# Substitutions in an antibody against a Clostridium cold-shock protein

The antibody covers a mixed surface on a Clostridium cold-shock protein, made of loops, neighbouring strands and a short helical stretch. Aromatic and other nonpolar side chains lie there among both acidic and basic ones.

Target sequence: MEKRTGTVKKIVSERGFGFIKDQENDYFFHFSNMVDPDKFKQLEIGDKVEFDISQDKSNREVAINIKGADI

Starting antibody Fv: VH: QVQLQQSGPELVKPGASVKISCKASGYIPKGLYMNWVKQRPGQGLEWIGRIAPVVNIINYSEKFKGKATLTADKSSSTAYMHLSSLTSVDSAVYFCARTLVHLGYYGPMDYWGQGTSVTVSS VL: DILLTQSPAILSVSPGERVSLSCRASQSISDDLHWYQQRTNGSPRPLIKYATTLLSGIPSRFSGSGSGTDFTLNINSVESEDIADYFCQQSKSVSSTFGAGTKLELK

This is the structural model for those sequences.
């Protein structure tokens, strides 16, 4: 499983999802795939995060195991 | 085994309010949403809305905004629906039903409560 | 809201017949369409998820097909226990919706 780092690009709070970007790609994420979903409403655009890549049922790459990153 | 246990039947007068509970057995998975569904006698199913208790995200059908208020108590694994300003068209069986989100897909309502009958007598 | 139109409203059949129940969406919902059975005085039971995937414990005489806007639930040999109302439900949009249902009855 490949560990990545990126920043929060977009949050759609009322639907429980957002997007994380790294230097190459944007990745969809849902709050249920955060390490701690309770922190979803505390996320802000620009926050640094660690995450893994998985594939959804349409074979698109998505972010899972999302957590805050240290500097 | 997942079980959803709803509160008992309600007989109320027009203009009153009611609060229906739905208790889930066991723990609340990260991606759980509790849906609420209305069914009038001999009629089809109407989706009212849903709540994700972990993050307190709530979505309502436009028809039920102002009528229904959804809340949840994570510590007791219980979801609630408050119905206000009741009239005869609110007489129905109300179901709670679980969806478990996977990678952003909501999926079916895989487990349903037994239903709560609400009767508004005029 | 995405409208789901089910047809026919009522279907009367003999035991052993093959039946097809239609659900049509007002816009594409890809495969985010699920089928439920509800017997008299019972809670709905999911039969098929994502248009075609048969849920565990559901008899193999049930099958689903379709994608986009046109969906079908098939029962290849109706049994008396299949007497029920059948509903489709879409989970594509944030505001989920149900079809009005098809009542299946035996002659």
């Amino acid at each position: 499983m490949e560990k990545r780092t990126g920043t929060v690009k977009k949050i759609v709070s009322e639907r429980g999802f957002g997007f994380i970007k790294d230097q190459e790609n944007d990745y969809f994420f849902h709050f249920s795939n955060m390490v701690d979903p309770d922190k979803f409403k505390q996320l802000e655009i620009g926050d640094k995060v660690e995450f893994d890549i998985s594939q959804d049922k349409s074979n698109r790459e998505v972010a899972i195991n999302i957590k805050g990153a240290d500097i | 085994q997942v079980q959803l246990q709803q509160s008992g039947p309600e007989l109320v007068k027009p203009g009153a309010s009611v609060k229906i509970s739905c208790k889930a057995s066991g723990y609340i998975p990260k991606g759980l949403y509790m849906n609420w569904v209305k069914q009038r006698p001999g009629q089809g199913l109407e989706w009212i809305g849903r709540i994700a208790p972990v993050v307190n995200i709530i979505n309502y059908s436009e028809k039920f905004k102002g009528k229904a208020t959804l809340t949840a108590d994570k510590s007791s694994s219980t979801a609630y629906m408050h119905l206000s300003s009741l009239t005869s068209v609110d007489s129905a069986v109300y179901f709670c039903a679980r969806t478990l989100v996977h990678l952003g897909y909501y999926g079916p309502m895989d487990y349903w409560g037994q239903g709560t009958s609400v009767t508004v007598s005029s | 809201d995405i409208l789901l139109t089910q047809s026919p409203a009522i279907l009367s059949v003999s035991p052993g017949e093959r039946v097809s129940l239609s659900c049509r969406a007002s816009q594409s919902i890809s495969d985010d369409l699920h089928w439920y059975q509800q017997r008299t005085n019972g809670s709905p039971r999911p039969l098929i998820k994502y248009a075609t995937t048969l849920l565990s414990g559901i008899p193999s005489r049930f099958s689903g097909s379709g994608s986009g806007t046109d969906f079908t639930l098939n029962i290849n040999s109706v049994e008396s226990e299949d007497i029920a109302d059948y509903f489709c439900q879409q989970s594509k949009s944030v505001s989920s919706t149900f079809g009005a249902g098809t009542k299946l009855e035996l002659k």

Heavy-chain residues carry the prefix H:, light-chain residues L:, and target residues none. Numbering runs sequentially along each chain. Every structure and change in binding here comes from computation, not experiment. Each trial modifies the best design so far, called the template, and is compared with it.

## Trial 1: H:Gly31→Tyr, H:Val55→Ile, H:Leu103→Ala and H:Tyr106→Phe

H:Val55 rests against Phe31 and Pro37 and hydrogen-bonds to Lys41 through backbone, while H:Leu103 touches Asp56. H:Gly31 and H:Tyr106 only graze Ser32 and Arg15, respectively.

Together, the substitutions are expected to reduce affinity sharply, and the template stays. No reliable binding arrangement emerges, so the contacts cannot show which change is responsible.

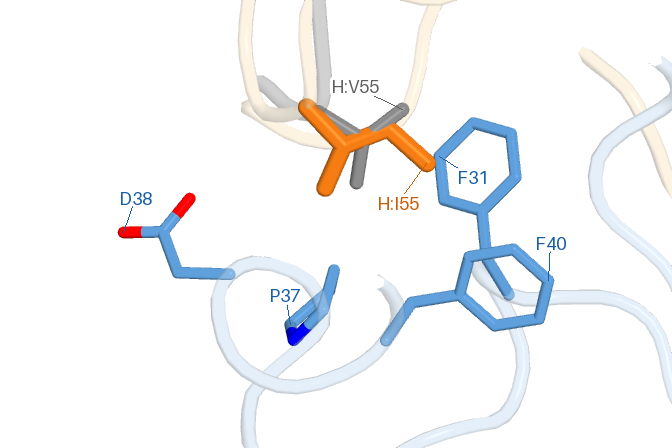
H:Val55→Ile near Phe31, Pro37, Asp38 and Phe40, with the old side chain gray, the new one orange and target residues blue. Here and below, any dashes link polar atoms that lie close in one sampled model; the text follows the consensus of the predictions, so the two can differ.

## Trial 2: H:His102→Asp

H:His102 sits in CDR-H3, the third heavy-chain binding loop, without lasting contact with the target.

Aspartate is expected to enhance affinity and becomes part of the template. It makes no consistent contact either, leaving the gain unexplained. An effect on loop shape or overall charge is possible.

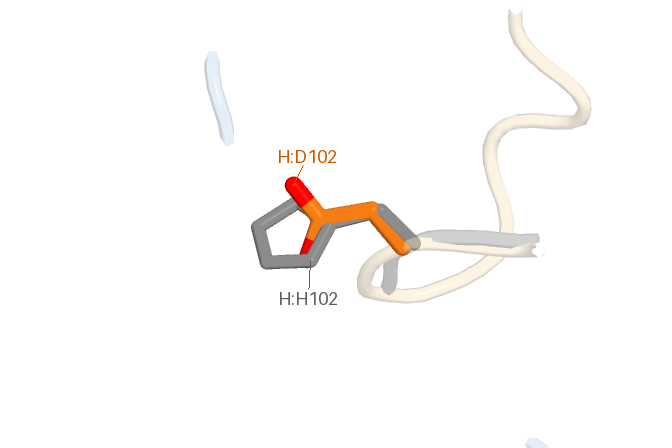
H:His102→Asp, with no target residue close enough to draw.

## Trial 3: H:Tyr105→Glu

In CDR-H3, H:Tyr105 lies against Asp56 and Lys57 and hydrogen-bonds to Asp56 and Ser58.

This substitution is expected to reduce affinity greatly and is discarded. Glutamate still touches Lys57, but loses the hydrogen bonds and brings a negative charge close to Asp56. Repulsion probably compounds the loss of the ring.

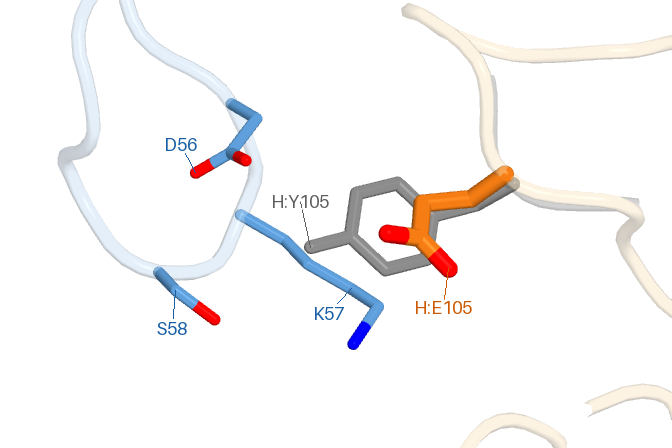
H:Tyr105→Glu beside Asp56, Lys57 and Ser58.

## Trial 4: H:Leu103→Met and L:Val94→Asp

H:Leu103 contacts Asp56 and Val62, while L:Val94, in CDR-L3, leans against Arg15.

The pair is expected to enhance affinity, and both are carried forward. L:Asp94 forms a salt bridge with Arg15. Methionine retains leucine's contacts, reaches Ile64 and gains a backbone hydrogen bond with Asn33. Nearby, H:Val101 and H:Asp102 gain hydrogen bonds to Ser32 and Asn33, respectively, although H:Val55 loses its bond to Lys41. Charge pairing and extra packing could each contribute.

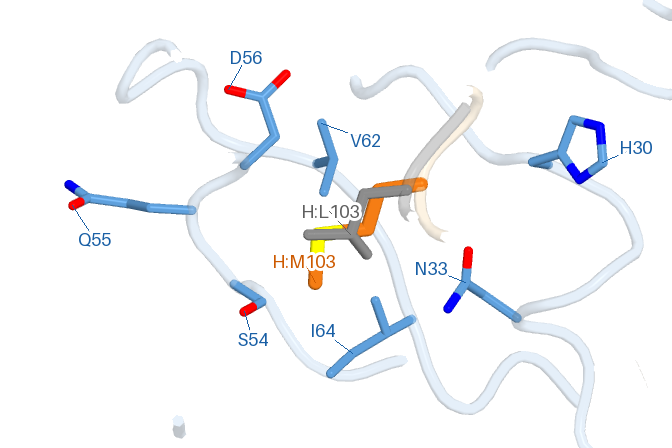
H:Leu103→Met among His30, Asn33, Ser54, Gln55, Asp56, Val62 and Ile64.

## Trial 5: H:Tyr33→Trp and H:Val54→Leu

H:Tyr33 in CDR-H1 meets Phe31, and H:Val54 in CDR-H2 sits against Pro37 and Asp38.

Enlarging both is expected to reduce affinity substantially, so neither is kept. Tryptophan still meets Phe31, but leucine loses Pro37 and only brushes Asp38. Larger side chains may fit this patch poorly, though their effects cannot be separated.

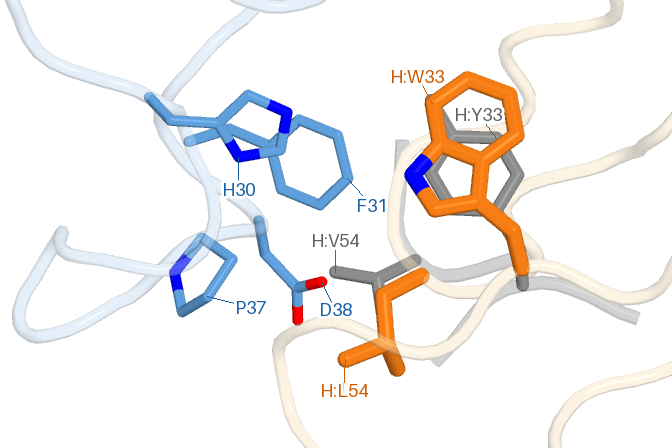
H:Val54→Leu and H:Tyr33→Trp near His30, Phe31, Pro37 and Asp38.

## Trial 6: H:Met34→Ile

H:Met34 belongs to CDR-H1 but does not engage the target.

Affinity is expected to stay about the same, and the template is unchanged. Isoleucine also stays out of the interface, consistent with a tolerated exchange of hydrophobic residues. H:Val55 regains its backbone bond to Lys41 without evident benefit.

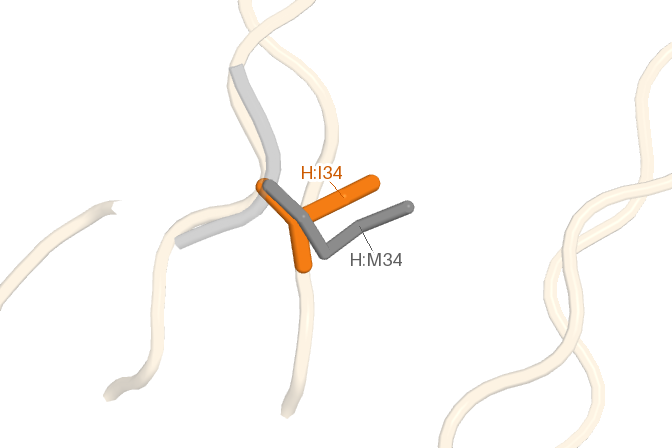
H:Met34→Ile, with no target residue near enough to show.

## Trial 7: H:Gly104→Ala, H:Tyr105→Phe, L:Tyr50→Glu and L:Asp94→Asn

H:Gly104 skims Phe28 and His30, and H:Tyr105 hydrogen-bonds to Asp56 and Ser58. L:Tyr50 in CDR-L2 lies along Lys57, while L:Asp94 pairs with Arg15.

The combination is expected to reduce affinity steeply and is dropped. Alanine gains contact with Phe28, and glutamate forms a salt bridge with Lys57. However, phenylalanine keeps only the packing of H:Tyr105, and asparagine touches Arg15 without a salt bridge. The lost polar interactions may outweigh the additions, but no single cause is isolated.

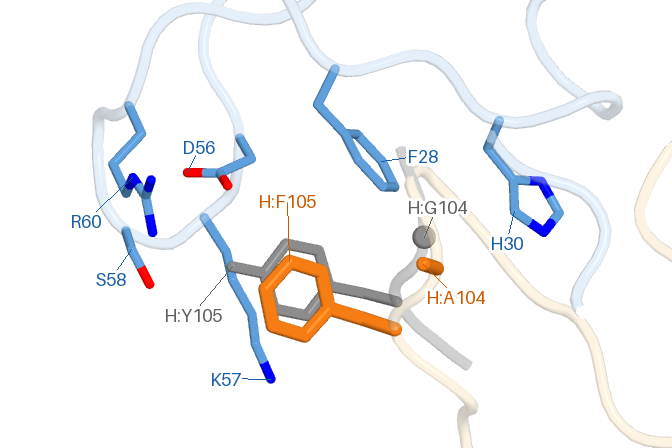
H:Tyr105→Phe and H:Gly104→Ala with Phe28, His30, Asp56, Lys57, Ser58 and Arg60.

## Trial 8: L:Asp94→Ile

The carboxylate of L:Asp94 forms a salt bridge with Arg15.

Isoleucine is expected to reduce affinity, so aspartate stays. The new side chain touches Arg15 but cannot complement its charge, and the CDR-H3 hydrogen bonds from H:Val101 and H:Asp102 also disappear. This isolated change suggests that aspartate contributed to the gain in trial 4.

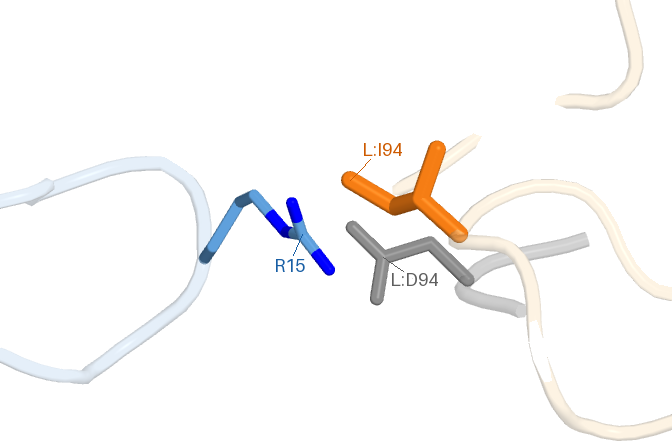
L:Asp94→Ile next to Arg15.

## Trial 9: H:Lys30→Met and L:Tyr50→His

H:Lys30 in CDR-H1 touches Pro37, and L:Tyr50 rests against Lys57.

Changing both is expected to reduce affinity markedly, and the template stands. Methionine preserves the Pro37 contact, while histidine scarcely reaches Lys57. Either the smaller ring or the removal of a positive charge near Asp36 and Asp38 could account for the loss.

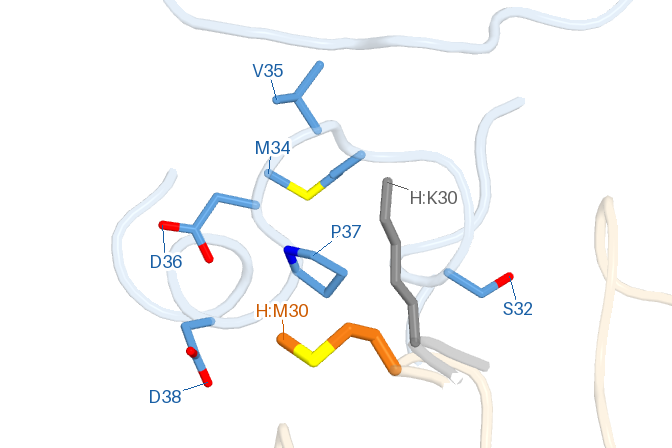
H:Lys30→Met near Ser32, Met34, Val35, Asp36, Pro37 and Asp38.

## Trial 10: H:Ala52→Phe

The methyl group of H:Ala52, in CDR-H2, lies against Phe31.

Phenylalanine is expected to reduce affinity by a wide margin and is not retained. It still contacts Phe31, so the contacts alone do not explain the drop. Two aromatic rings can pack well, but there may be too little room here for a second.

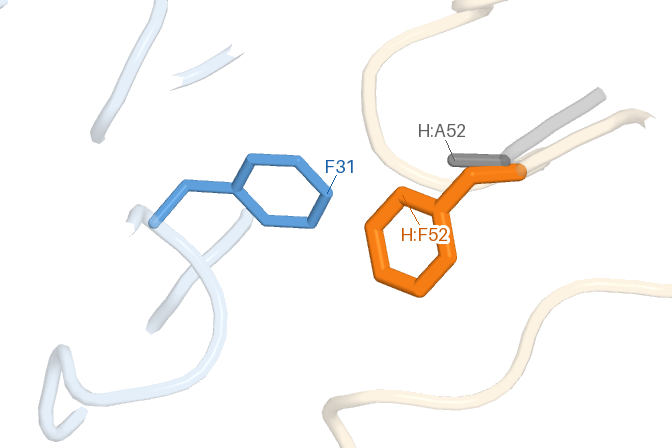
H:Ala52→Phe beside Phe31.

## Trial 11: H:Tyr105→Leu

H:Tyr105 combines packing against Asp56 and Lys57 with hydrogen bonds to Asp56 and Ser58.

With leucine, the change is expected to reduce affinity, and tyrosine remains. Only the Lys57 contact survives, and L:Asp32 loses its salt bridge to that lysine. The penalty is milder than with glutamate, plausibly because leucine removes the polar ring without adding repulsion.

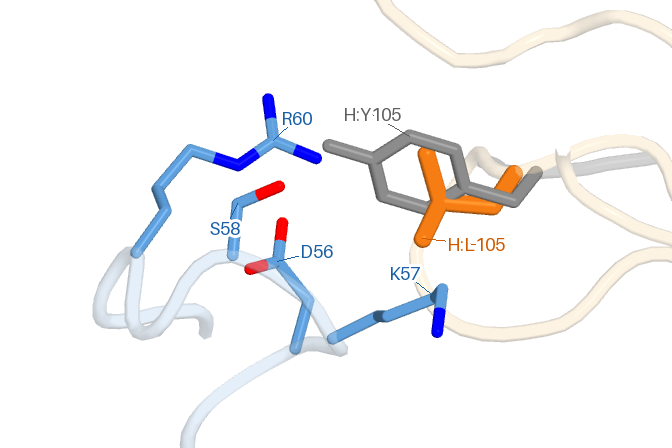
H:Tyr105→Leu near Asp56, Lys57, Ser58 and Arg60.

## Trial 12: H:Asn56→His

H:Asn56 in CDR-H2 makes only glancing contact with Lys41.

No appreciable change in affinity is expected, so the template keeps asparagine. Histidine is just as loosely engaged, suggesting that this peripheral side chain contributes little.

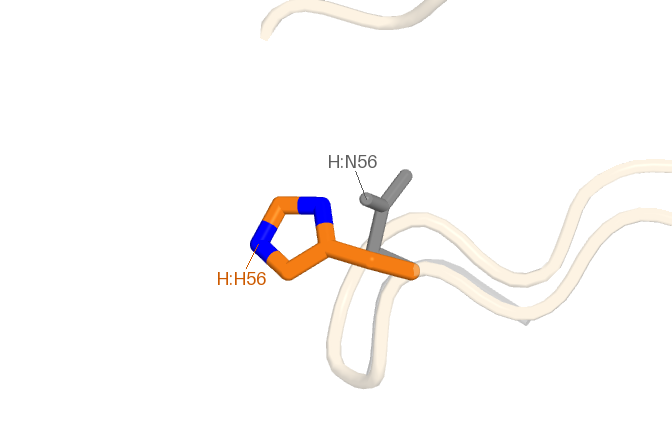
H:Asn56→His, with no target residue within drawing range.

## Trial 13: H:Tyr105→His and L:Asp32→Asn

H:Tyr105 contacts Asp56, Lys57 and Ser58, while L:Asp32 in CDR-L1 forms a salt bridge with Lys57.

The pair is expected to leave affinity roughly unchanged and is not adopted. Histidine preserves the packing and the Asp56 hydrogen bond, though not the bond to Ser58. Asparagine hydrogen-bonds to Lys57. Elsewhere, H:Tyr106 gains a hydrogen bond to His30, while H:Val101 and H:Asp102 lose theirs. A polar ring and an amide apparently preserve enough of the original chemistry.

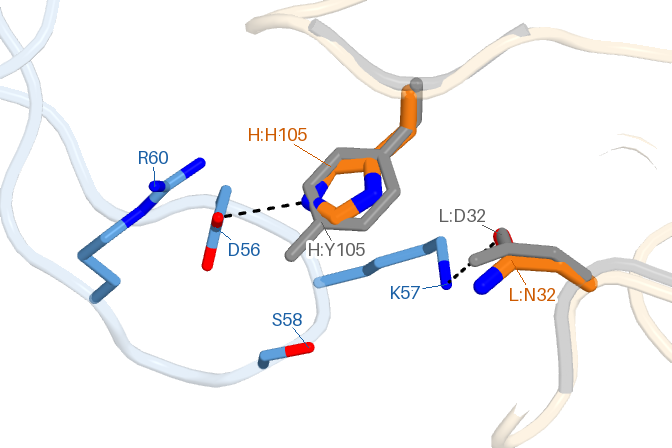
H:Tyr105→His and L:Asp32→Asn with Asp56, Lys57, Ser58 and Arg60.

## Trial 14: H:Ile28→Thr, H:Met34→Ile, H:Thr99→Glu and H:Met103→Leu

H:Ile28 and H:Met34 in CDR-H1 and H:Thr99 in CDR-H3 have no persistent target partners. H:Met103 contacts Asp56, Val62 and Ile64, with a backbone hydrogen bond to Asn33.

This set is expected to enhance affinity, and all four enter the template. The first three positions still make no contact, and the restored leucine keeps only Asp56 and Val62. H:Val54 gains Phe31, but hydrogen bonds from H:Val101 and H:Asp102 vanish, as does that between H:Tyr105 and Asp56. These contacts do not explain the gain. H:Met34→Ile was neutral alone, so the other substitutions or their combination may act indirectly.

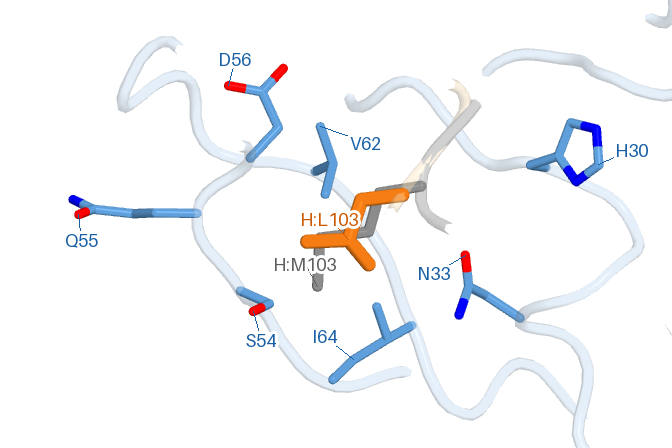
H:Met103→Leu among His30, Asn33, Ser54, Gln55, Asp56, Val62 and Ile64.

## Trial 15: H:Val101→Asn

H:Val101 in CDR-H3 sits against His30.

Affinity is expected to hold about steady, and valine stays. Asparagine keeps the contact and adds a hydrogen bond to His30, which H:Tyr33 now engages too. New hydrogen bonds may merely repay the cost of taking polar groups out of water.

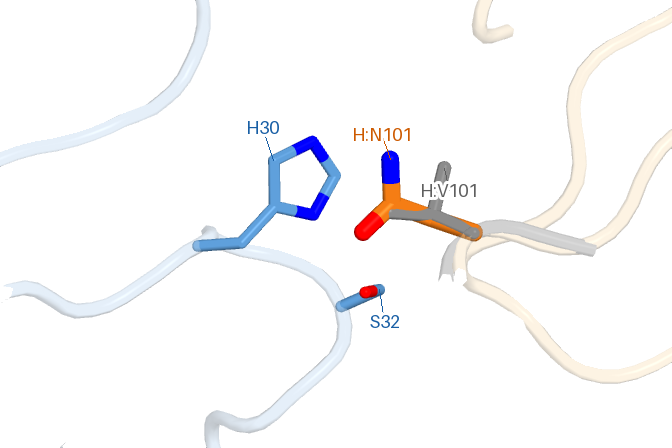
H:Val101→Asn near His30 and Ser32.

## Trial 16: H:Ala52→Val

H:Ala52 meets Phe31 alongside H:Tyr33 and H:Ile57.

Valine is expected to reduce affinity strongly and is set aside. It touches Phe31, but H:Ile57 loses that ring, H:Val101 loses His30, and H:Lys30 loses a salt bridge with Asp38 present in the current template. As with phenylalanine, extra bulk probably disturbs a close fit.

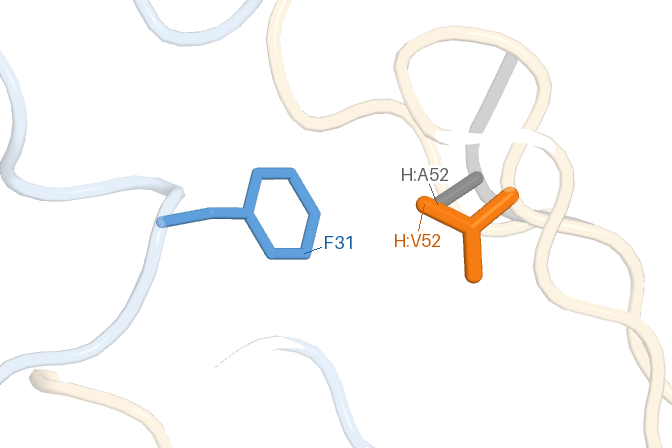
H:Ala52→Val beside Phe31.

## Trial 17: H:Gly104→Tyr, L:Asp32→Gly, L:Tyr50→Arg and L:Asp94→Glu

H:Gly104 lightly touches Phe28, His30 and Asn33. L:Asp32 and L:Tyr50 hold Lys57 by charge and packing, respectively, and L:Asp94 pairs with Arg15.

These changes are expected to reduce affinity severely, and none is kept. The antibody shifts on the target. H:Tyr104 reaches Phe28, Arg60, Val62 and the Glu61 backbone, and glutamate maintains the Arg15 salt bridge. However, glycine and arginine both miss Lys57, and H:Tyr105 loses Asp56, Lys57 and Ser58. Losing the grip on that stretch probably outweighs the new contacts.

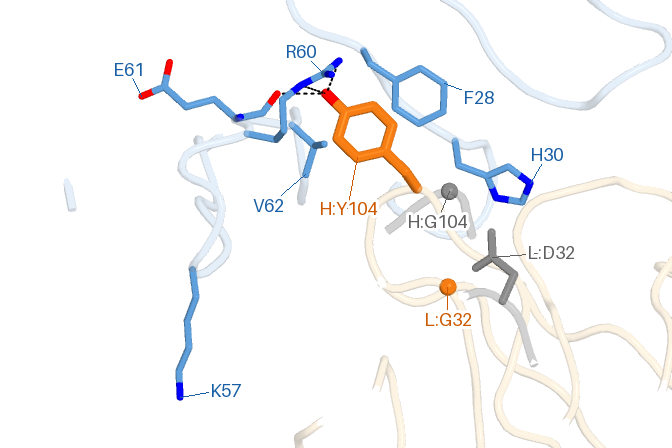
H:Gly104→Tyr and L:Asp32→Gly with Phe28, His30, Lys57, Arg60, Glu61 and Val62.

## Trial 18: H:Ala52→Val, H:Leu103→Val, L:Asp32→Asn and L:Asp94→Thr

H:Ala52 touches Phe31, and H:Leu103 touches Asp56 and Val62. L:Asp32 and L:Asp94 form salt bridges with Lys57 and Arg15, respectively.

The set is expected to reduce affinity heavily, leaving the template in place. The complex is too uncertain for contacts to be assigned. H:Ala52→Val was strongly unfavorable alone and may suffice to explain the result.

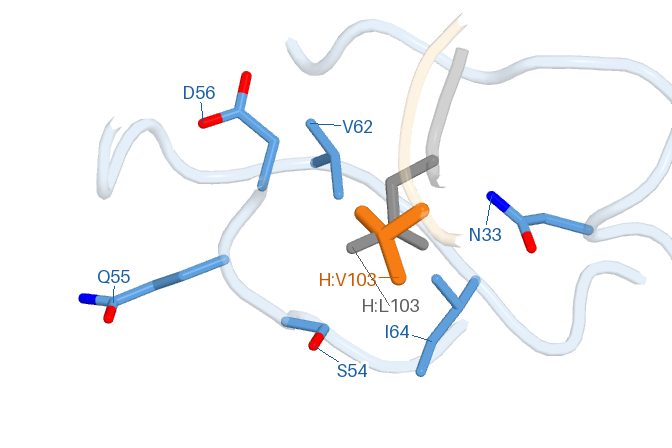
H:Leu103→Val near Asn33, Ser54, Gln55, Asp56, Val62 and Ile64.

## The resulting antibody

The best design comes from trial 14. It differs from the start by H:Ile28→Thr, H:Met34→Ile, H:Thr99→Glu, H:His102→Asp and L:Val94→Asp. Its interface is confidently modelled, and it is expected to bind far more strongly than the starting antibody.

Final antibody Fv: VH: QVQLQQSGPELVKPGASVKISCKASGYTPKGLYINWVKQRPGQGLEWIGRIAPVVNIINYSEKFKGKATLTADKSSSTAYMHLSSLTSVDSAVYFCARELVDLGYYGPMDYWGQGTSVTVSS VL: DILLTQSPAILSVSPGERVSLSCRASQSISDDLHWYQQRTNGSPRPLIKYATTLLSGIPSRFSGSGSGTDFTLNINSVESEDIADYFCQQSKSDSSTFGAGTKLELK

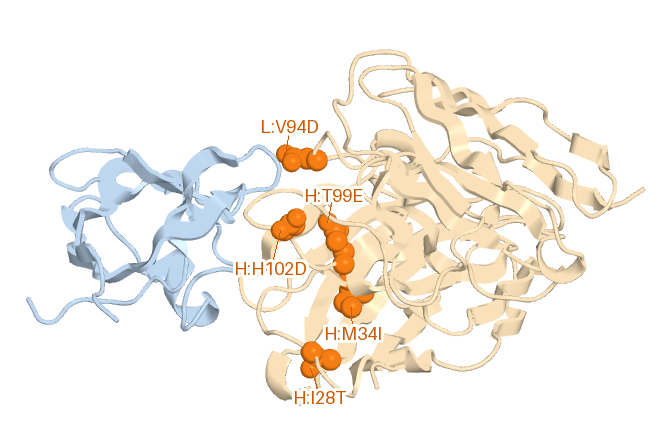
The final complex, with the target pale blue, the antibody pale orange and side chains that differ from the start as orange spheres.

## What this target wants from a binder

The predictions favor a close, largely hydrophobic fit around Phe31, supplied by H:Tyr33, H:Ala52, H:Val54, H:Val55 and H:Ile57. H:Ala52 should stay small, since both larger replacements carry heavy predicted penalties. Nearby, H:Val101 or an asparagine can cover His30, and H:Leu103 meets Asp56 and Val62.

Around this patch, the models favor complementary charges. Arg15 prefers aspartate at L:94 to a hydrophobic residue. Lys57 sits among L:Asp31, L:Asp32 and the ring of L:Tyr50. The target's acidic side meets H:Lys30 at Asp36 and Asp38, and framework residue H:Lys74 at Asp38, although these pairings are not tested alone.

At H:105, the predictions favor a ring that can hydrogen-bond along Asp56 to Ser58: tyrosine, or histidine in the one combination tried. Positions without direct contacts also merit exploration, as H:Asp102 shows. The changes to avoid, by these predictions, are extra bulk against Phe31, an acid at H:105 beside Asp56, and new contacts bought by giving up those with Arg15 or Lys57.